# Designing a nanobody against a Pasteurellaceae HTH protein

A tyrosine projecting from a helix is the landmark of this site, with polar side chains and a short loop nearby. The target is an HTH domain-containing protein from Pasteurellaceae, possibly just one domain of it, and the binder is a 116-residue nanobody. All structures and binding effects here are computed predictions, not experimental findings.

Target sequence: MDNLKPNAEIYHNPSREYISRLLTELQQHMSTSQIAKRLGVNRSTIYNYLREETDQRFTPCPYAVQFTLEVLLKSLKD

Starting nanobody: EVQLVESGGGLVQAGGSLGLSCSASGLIFSDASMGWYRQAPGKQREFVARILEPGITLYADTVKGRFTISRDNAKNTVYLQMNSLKPEDTAVYYCSSVSDVSGPYWGQGTLVTVSS

The two are predicted to dock like this:
């Protein structure tokens, strides 16, 4: 069974609410820097996905990054 | 060795307030992402709040607007101020820590009981 078929048109949810839930779950196990390294981004980029959406530095999470976060989380549950 | 010690739990009436603290030792506190989780009887542990290294705060939807997480790096302490408490907030509250060099670590928990 393949539950991880990427499709940004269907699955992209860049909301701070959703992305923070993924990251909060990962952060039970991994530091922000470890997550950033797995994603191939700077730690500051992770912080910008998590800032309040009214903050000028807030950056909506790209789908490619969202998908990688979802894969990472699934791998920890396995 | 890392130790996380929660305190401040107790019995409080609905609508009341309670402040929790978690003292951390054996880690570089300013490098740690600190969090609060809770577990009610018969339920899975759930996320409450997290404060990241630069001070970014995250909250579960069920506590937004009522709870405030903060940290004092000089005292190696993270706090959870809980206002407008409800009976459904009754749980054991756990402090957590994760950093680049260590973790995850968990405290032993502090019981909060909210009576109606």
């Amino acid at each position: 069974m393949d539950n991880l078929k990427p499709n940004a048109e269907i699955y992209h949810n860049p909301s701070r609410e959703y992305i923070s839930r993924l990251l909060t779950e990962l952060q039970q196990h991994m530091s922000t820097s470890q997550i950033a390294k797995r994603l191939g981004v700077n730690r500051s980029t992770i912080y910008n996905y998590l800032r309040e959406e009214t903050d000028q530095r807030f950056t909506p999470c790209p789908y490619a990054v969202q998908f990688t976060l979802e894969v990472l989380l699934k791998s920890l549950k396995d | 060795e890392v130790q996380l010690v929660e305190s401040g739990g107790g019995l409080v009436q609905a609508g009341g307030s309670l402040g929790l603290s978690c003292s951390a030792s054996g880690l570089i506190f300013s490098d740690a992402s600190m969090g609060w989780y809770r577990q009610a009887p018969g339920k899975q542990r759930e996320f409450v709040a997290r404060i990241l290294e630069p001070g970014i705060t995250l909250y579960a939807d069920t506590v937004k607007g009522r709870f405030t997480i903060s940290r004092d790096n000089a005292k190696n302490t993270v706090y959870l101020q809980m206002n407008s408490l409800k009976p459904e907030d009754t749980a054991v509250y756990y402090c957590s820590s994760v950093s680049d060099v260590s973790g995850p670590y968990w405290g032993q928990g502090t019981l909060v009981t909210v009576s109606s």

Initially, the binder's CDR2 residues E53, P54 and I56 surround that tyrosine, target Y47. In CDR3, V98 and D100 meet the stretch around target S31, while framework Y37 and F47 rest against target Q28 and T24. Each round mutates the best design so far, which I call the template.

## Round 1: I56T/L58P/D100Y

All told, the I56T/L58P/D100Y variant is predicted to bind far more weakly than the template. Binder I56 and L58 normally cover target L50, while D100 hydrogen-bonds to target S31 and S33 and pairs with R43. The mutations remove hydrophobic surface and a charge, and proline may distort the strand. No reliable pose emerges, and the blame cannot be divided.

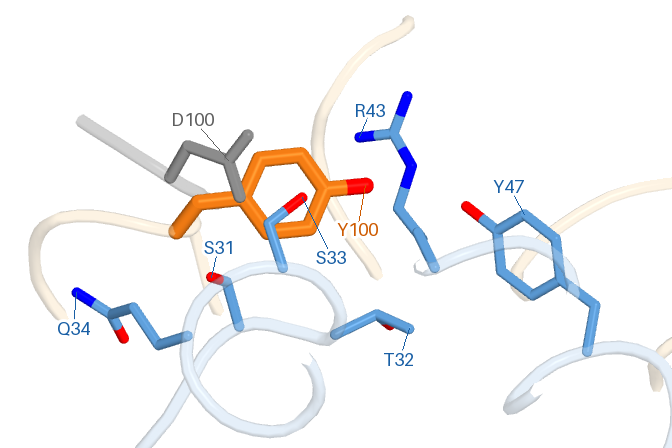
D100Y laid onto the earlier pose, with the old side chain gray, the new one orange, and target S31, T32, S33, Q34, R43 and Y47 blue. These views use one predicted model apiece and draw its polar contacts as dashes; only those that persist from model to model count as bonds in the text.

## Round 2: L58T/D100T

Due to L58T/D100T, the modelled interaction is severely undermined. Threonine has less reach than leucine toward target S20 and L50, and cannot replace aspartate's salt bridge to R43. Either loss could matter, but the variant cannot be placed with confidence.

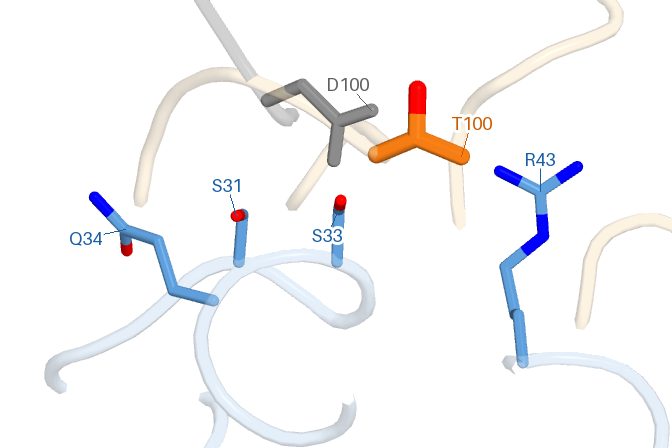
D100T beside target S31, S33, Q34 and R43.

## Round 3: V98Y

Once V98Y is introduced, binding is expected to fall far below the template's. Binder V98 sits against M30 and S31 in the target loop. An aromatic ring is probably too bulky there, though there is no dependable pose to confirm a clash.

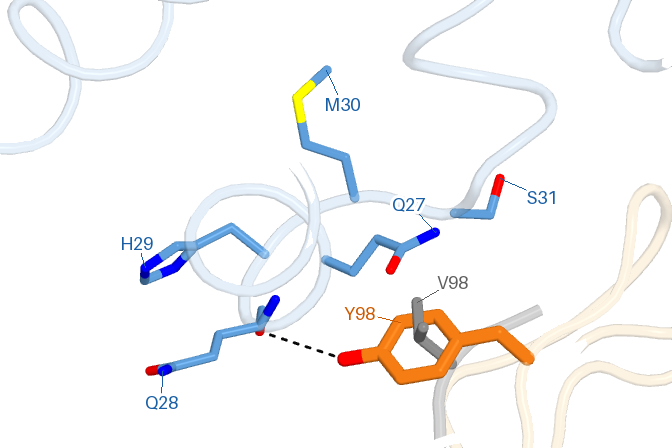
V98Y beside target Q27, Q28, H29, M30 and S31.

## Round 4: I56D

Per the model, binding after I56D moves sharply downward. The isoleucine lies against target Y47, L50 and R51. The new pose is uncertain, but the likely problem is trading hydrophobic packing for a carboxylate that is costly to bury, even near an arginine.

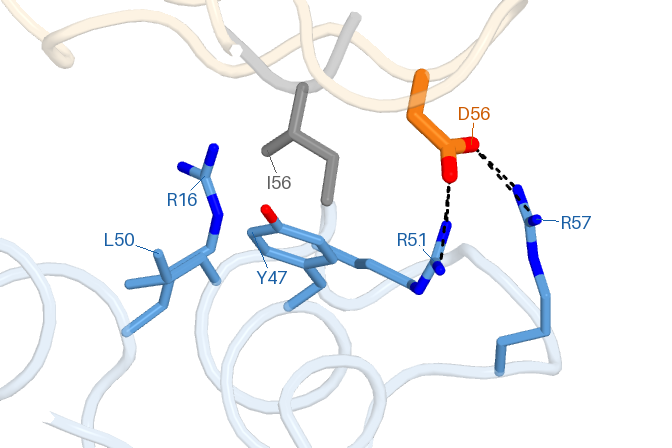
I56D with target R16, Y47, L50, R51 and R57.

## Round 5: L52G/P54R/D100E

If L52G/P54R/D100E were made, binding would probably be badly compromised. In the template, L52 grazes target Y47, P54 leans on it, and D100 pairs with target R43. Glycine may loosen CDR2, arginine adds bulk and charge, and glutamate shifts the acid group outward. No trustworthy structure distinguishes these possibilities.

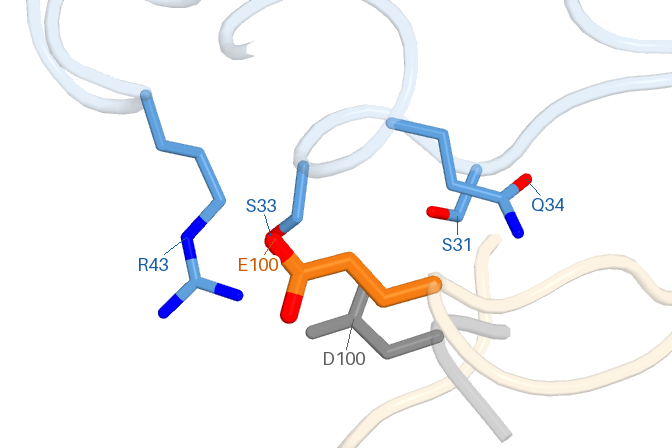
D100E laid onto the earlier pose, near target S31, S33, Q34 and R43.

## Round 6: P54V

Overall, the P54V variant is computed to bind more strongly, and it becomes the template. Valine keeps proline's contact with target Y47, and binder R50 gains a hydrogen bond to the backbone of target Q27. Removing the proline ring may let CDR2 settle better while keeping a nonpolar surface against the tyrosine.

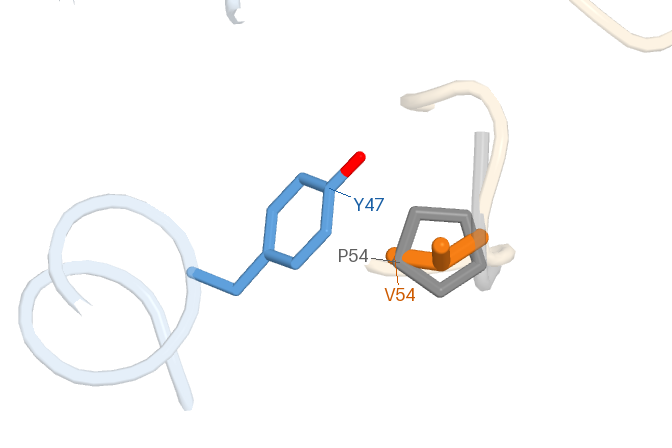
P54V beside target Y47.

## Round 7: L52R

L52R greatly undermines the predicted interaction. In the current template, binder L52 rests on target Y47. A long, charged side chain plausibly fits poorly into that packing, although the variant has no convincing pose to inspect.

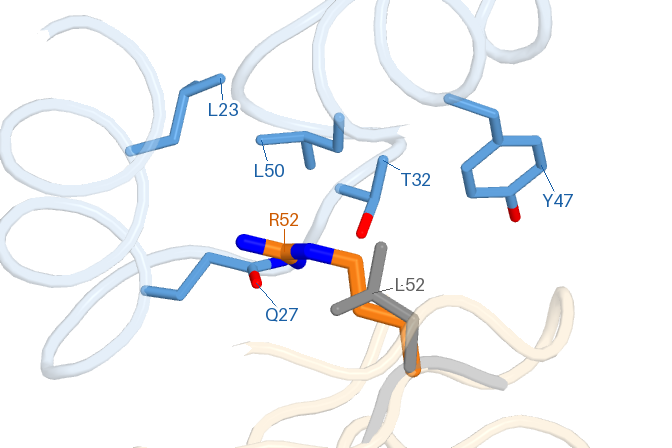
L52R laid onto the earlier pose, among target L23, Q27, T32, Y47 and L50.

## Round 8: V98N/D100N

With V98N/D100N, binding is expected to decrease steeply. N98 adds hydrogen bonds to the backbone of target Q27, M30 and T32, while N100 trades the bond to target S31 for bonds to S33 and R43. Other bonds form nearby, but binder E53 loses target T32 and binder R50 loses the Q27 backbone. Extra hydrogen bonds may simply not repay the cost of burying polar groups and removing a charge.

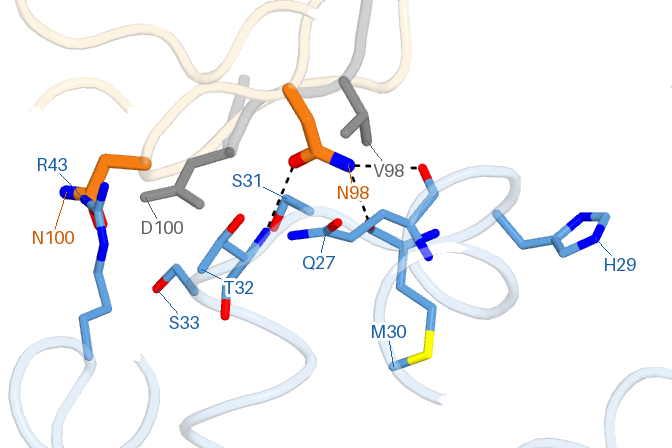
V98N/D100N with target Q27, M30, S31, T32, S33 and R43.

## Round 9: L58Y/P104T

In the model, L58Y/P104T moves binding downward. Y58 keeps target L50, reaches S20 and T24, and hydrogen-bonds to Q27. In CDR3, T104 only brushes target Q28, where proline sits snugly. The added contacts at 58 do not explain the decline, and either mutation could be responsible.

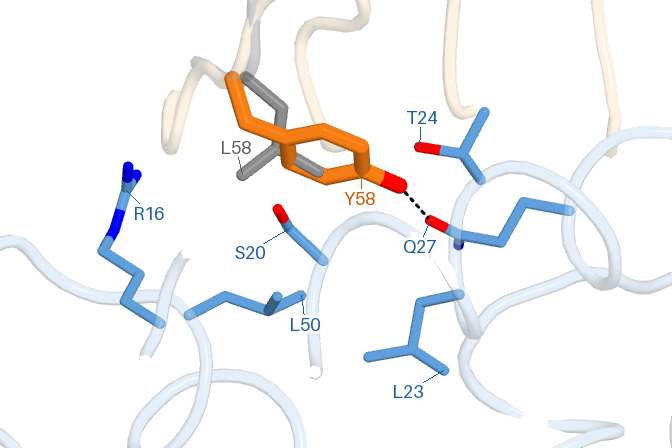
L58Y with target R16, S20, L23, T24, Q27 and L50.

## Round 10: V98A/D100N

Making V98A/D100N would probably weaken binding severely. Alanine offers target M30 and S31 less surface than valine, and asparagine neutralizes the aspartate that bonds to S31. No reliable pose results. D100N also appears in round 8, making it a suspect, but both variants change V98 too.

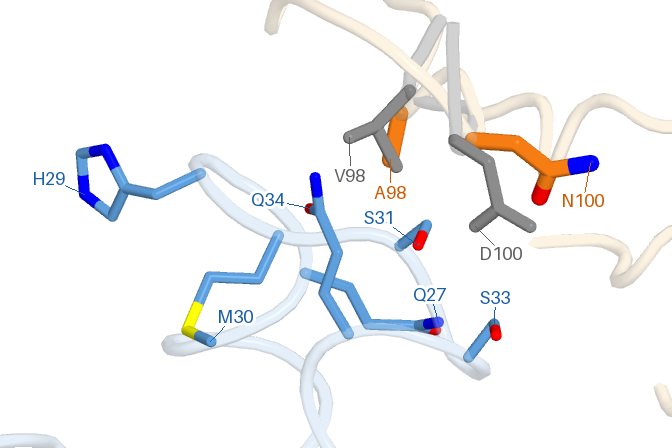
V98A/D100N laid onto the earlier pose, near target Q27, H29, M30, S31, S33 and Q34.

## Round 11: R50G/I56L/V98I

Taken together, R50G/I56L/V98I gives weaker predicted binding. Glycine gives up CDR2's packing and backbone bond at target Q27, and L56 keeps target Y47 and R51 but loses L50. These losses may outweigh the gains, which include I98 reaching target H29 and binder E53 pairing with target R43.

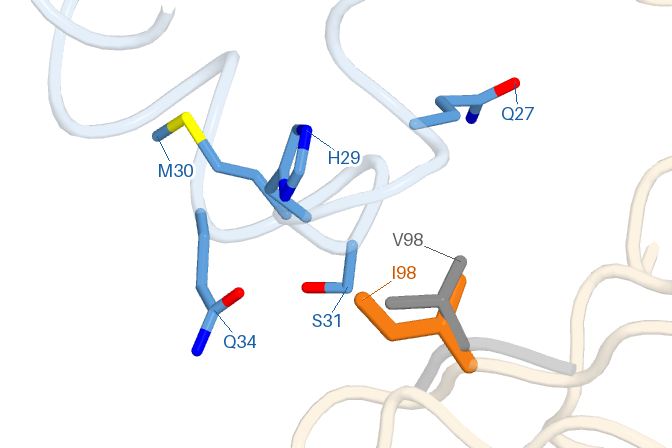
V98I beside target Q27, H29, M30, S31 and Q34.

## Round 12: S33T/P104T

Due to S33T/P104T, the computed interaction is weakened. Binder position 33, in CDR1, only skims the target with either side chain, and T104 again loosens contact with target Q28. Binder R50 moves its hydrogen bond from the backbone of target Q27 to that of T24. P104T is the common factor with round 9, but is not isolated.

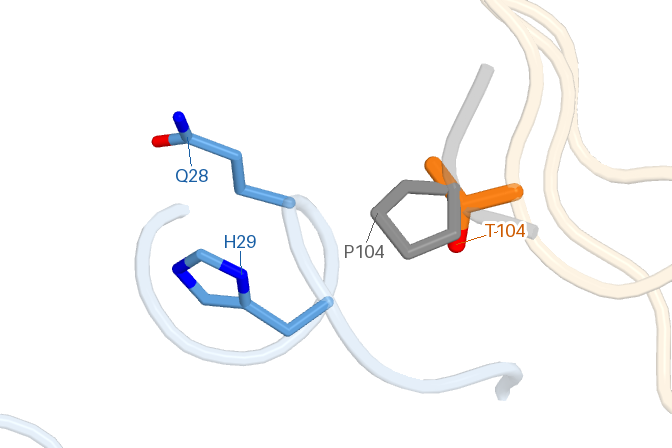
P104T beside target Q28 and H29.

## Round 13: P104F

Once P104F is in place, binding is expected to stay about level, so the template is unchanged. Phenylalanine lies against target Q28 as proline does. Binder L58 shifts from target L50 to S20, and binder R50 loses its bond to the Q27 backbone. There seems to be room for a large ring, but no net reward.

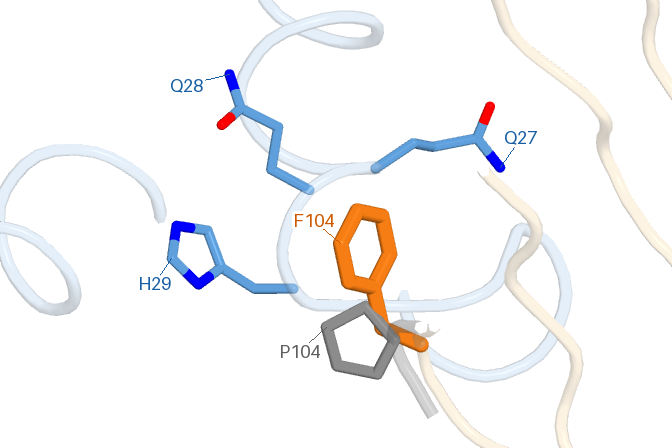
P104F beside target Q27, Q28 and H29.

## Round 14: V54P/V98I/V101K

Per the model, V54P/V98I/V101K moves binding neither clearly up nor down, and the template stays. Proline returns to target Y47, and binder R50 loses its bond to the Q27 backbone. I98 adds contact with target H29, perhaps offsetting the reversal of round 6. K101, in CDR3, makes no lasting contact.

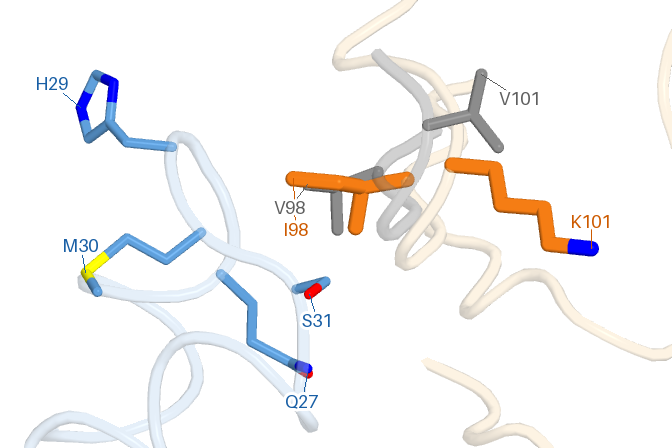
V98I/V101K with target Q27, H29, M30 and S31.

## Round 15: S33L/P104S

If S33L/P104S were made, binding would probably improve, so both mutations enter the template. Binder L33 packs against target Q27 and S31, which serine hardly reaches, while S104 only grazes target Q28. Binder E53 gains a salt bridge to target R43, and binder R50 switches its bond to the T24 backbone. Leucine's reach is a plausible cause, though the pair is only evaluated together.

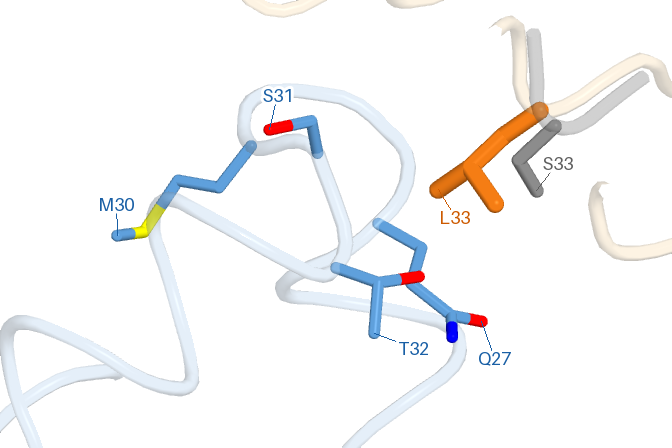
Binder S33L beside target Q27, M30, S31 and T32.

## Round 16: L33S/L58Q/V101Y

All told, the L33S/L58Q/V101Y variant is predicted to bind more strongly, and is carried forward. Q58 hydrogen-bonds to target S20, T24 and Q27 while still touching L50. Binder D61 gains a salt bridge to target R21, although the previous round's L33 packing and new E53 and R50 bonds disappear. Position 101 has no steady contact before or after. Glutamine's match to this polar helix face is therefore the likeliest explanation, though it is not isolated.

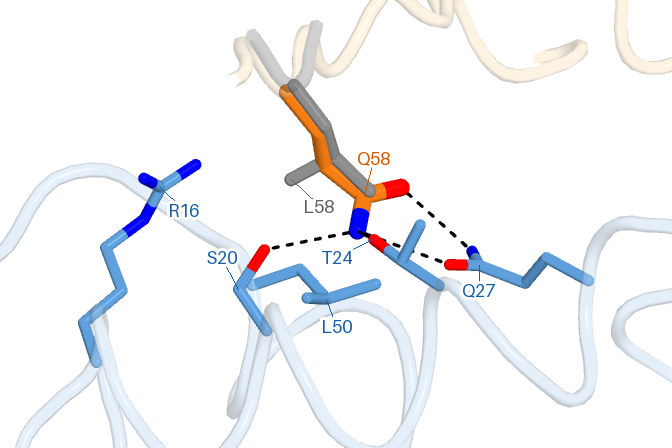
L58Q with target R16, S20, T24, Q27 and L50.

## The final design and what this target wants

The best design is the round 16 variant, carrying P54V/L58Q/V101Y/P104S, with far stronger predicted binding than the start and a confidently modelled interface.

Final nanobody: EVQLVESGGGLVQAGGSLGLSCSASGLIFSDASMGWYRQAPGKQREFVARILEVGITQYADTVKGRFTISRDNAKNTVYLQMNSLKPEDTAVYYCSSVSDYSGSYWGQGTLVTVSS

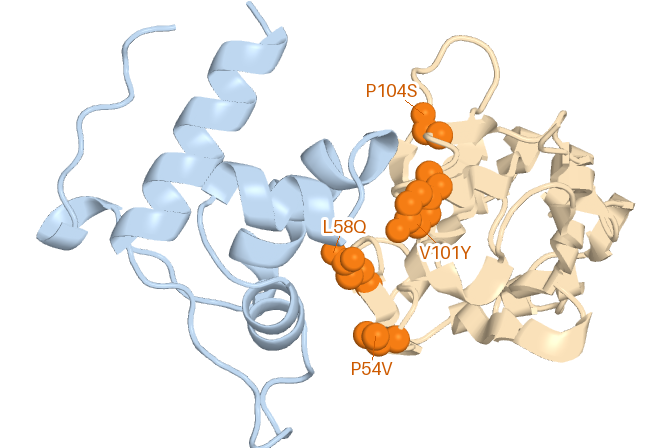
The final complex, with the target pale blue, the binder pale orange, and side chains that differ from the start as orange spheres.

The predictions favor nonpolar CDR2 side chains around target Y47, namely binder L52, V54 and I56, with E53 hydrogen-bonding to target T32 and Y47. Along the target helix from S20 to Q28, they favor a design with glutamine at binder 58, supported by Y37, F47 and R50.

At the target's M30 and S31 loop, they favor a branched hydrophobe at binder 98, valine or possibly isoleucine, beside D100. Every variant replacing that aspartate fares far worse, although each also carries other mutations. Binder positions 33, 101 and 104 look more permissive, with some doubt over threonine at 104.

The changes the predictions disfavor most clearly are arginine at binder 52, aspartate at 56 and tyrosine at 98, which suggests keeping charge out of the hydrophobic patch and large rings off position 98.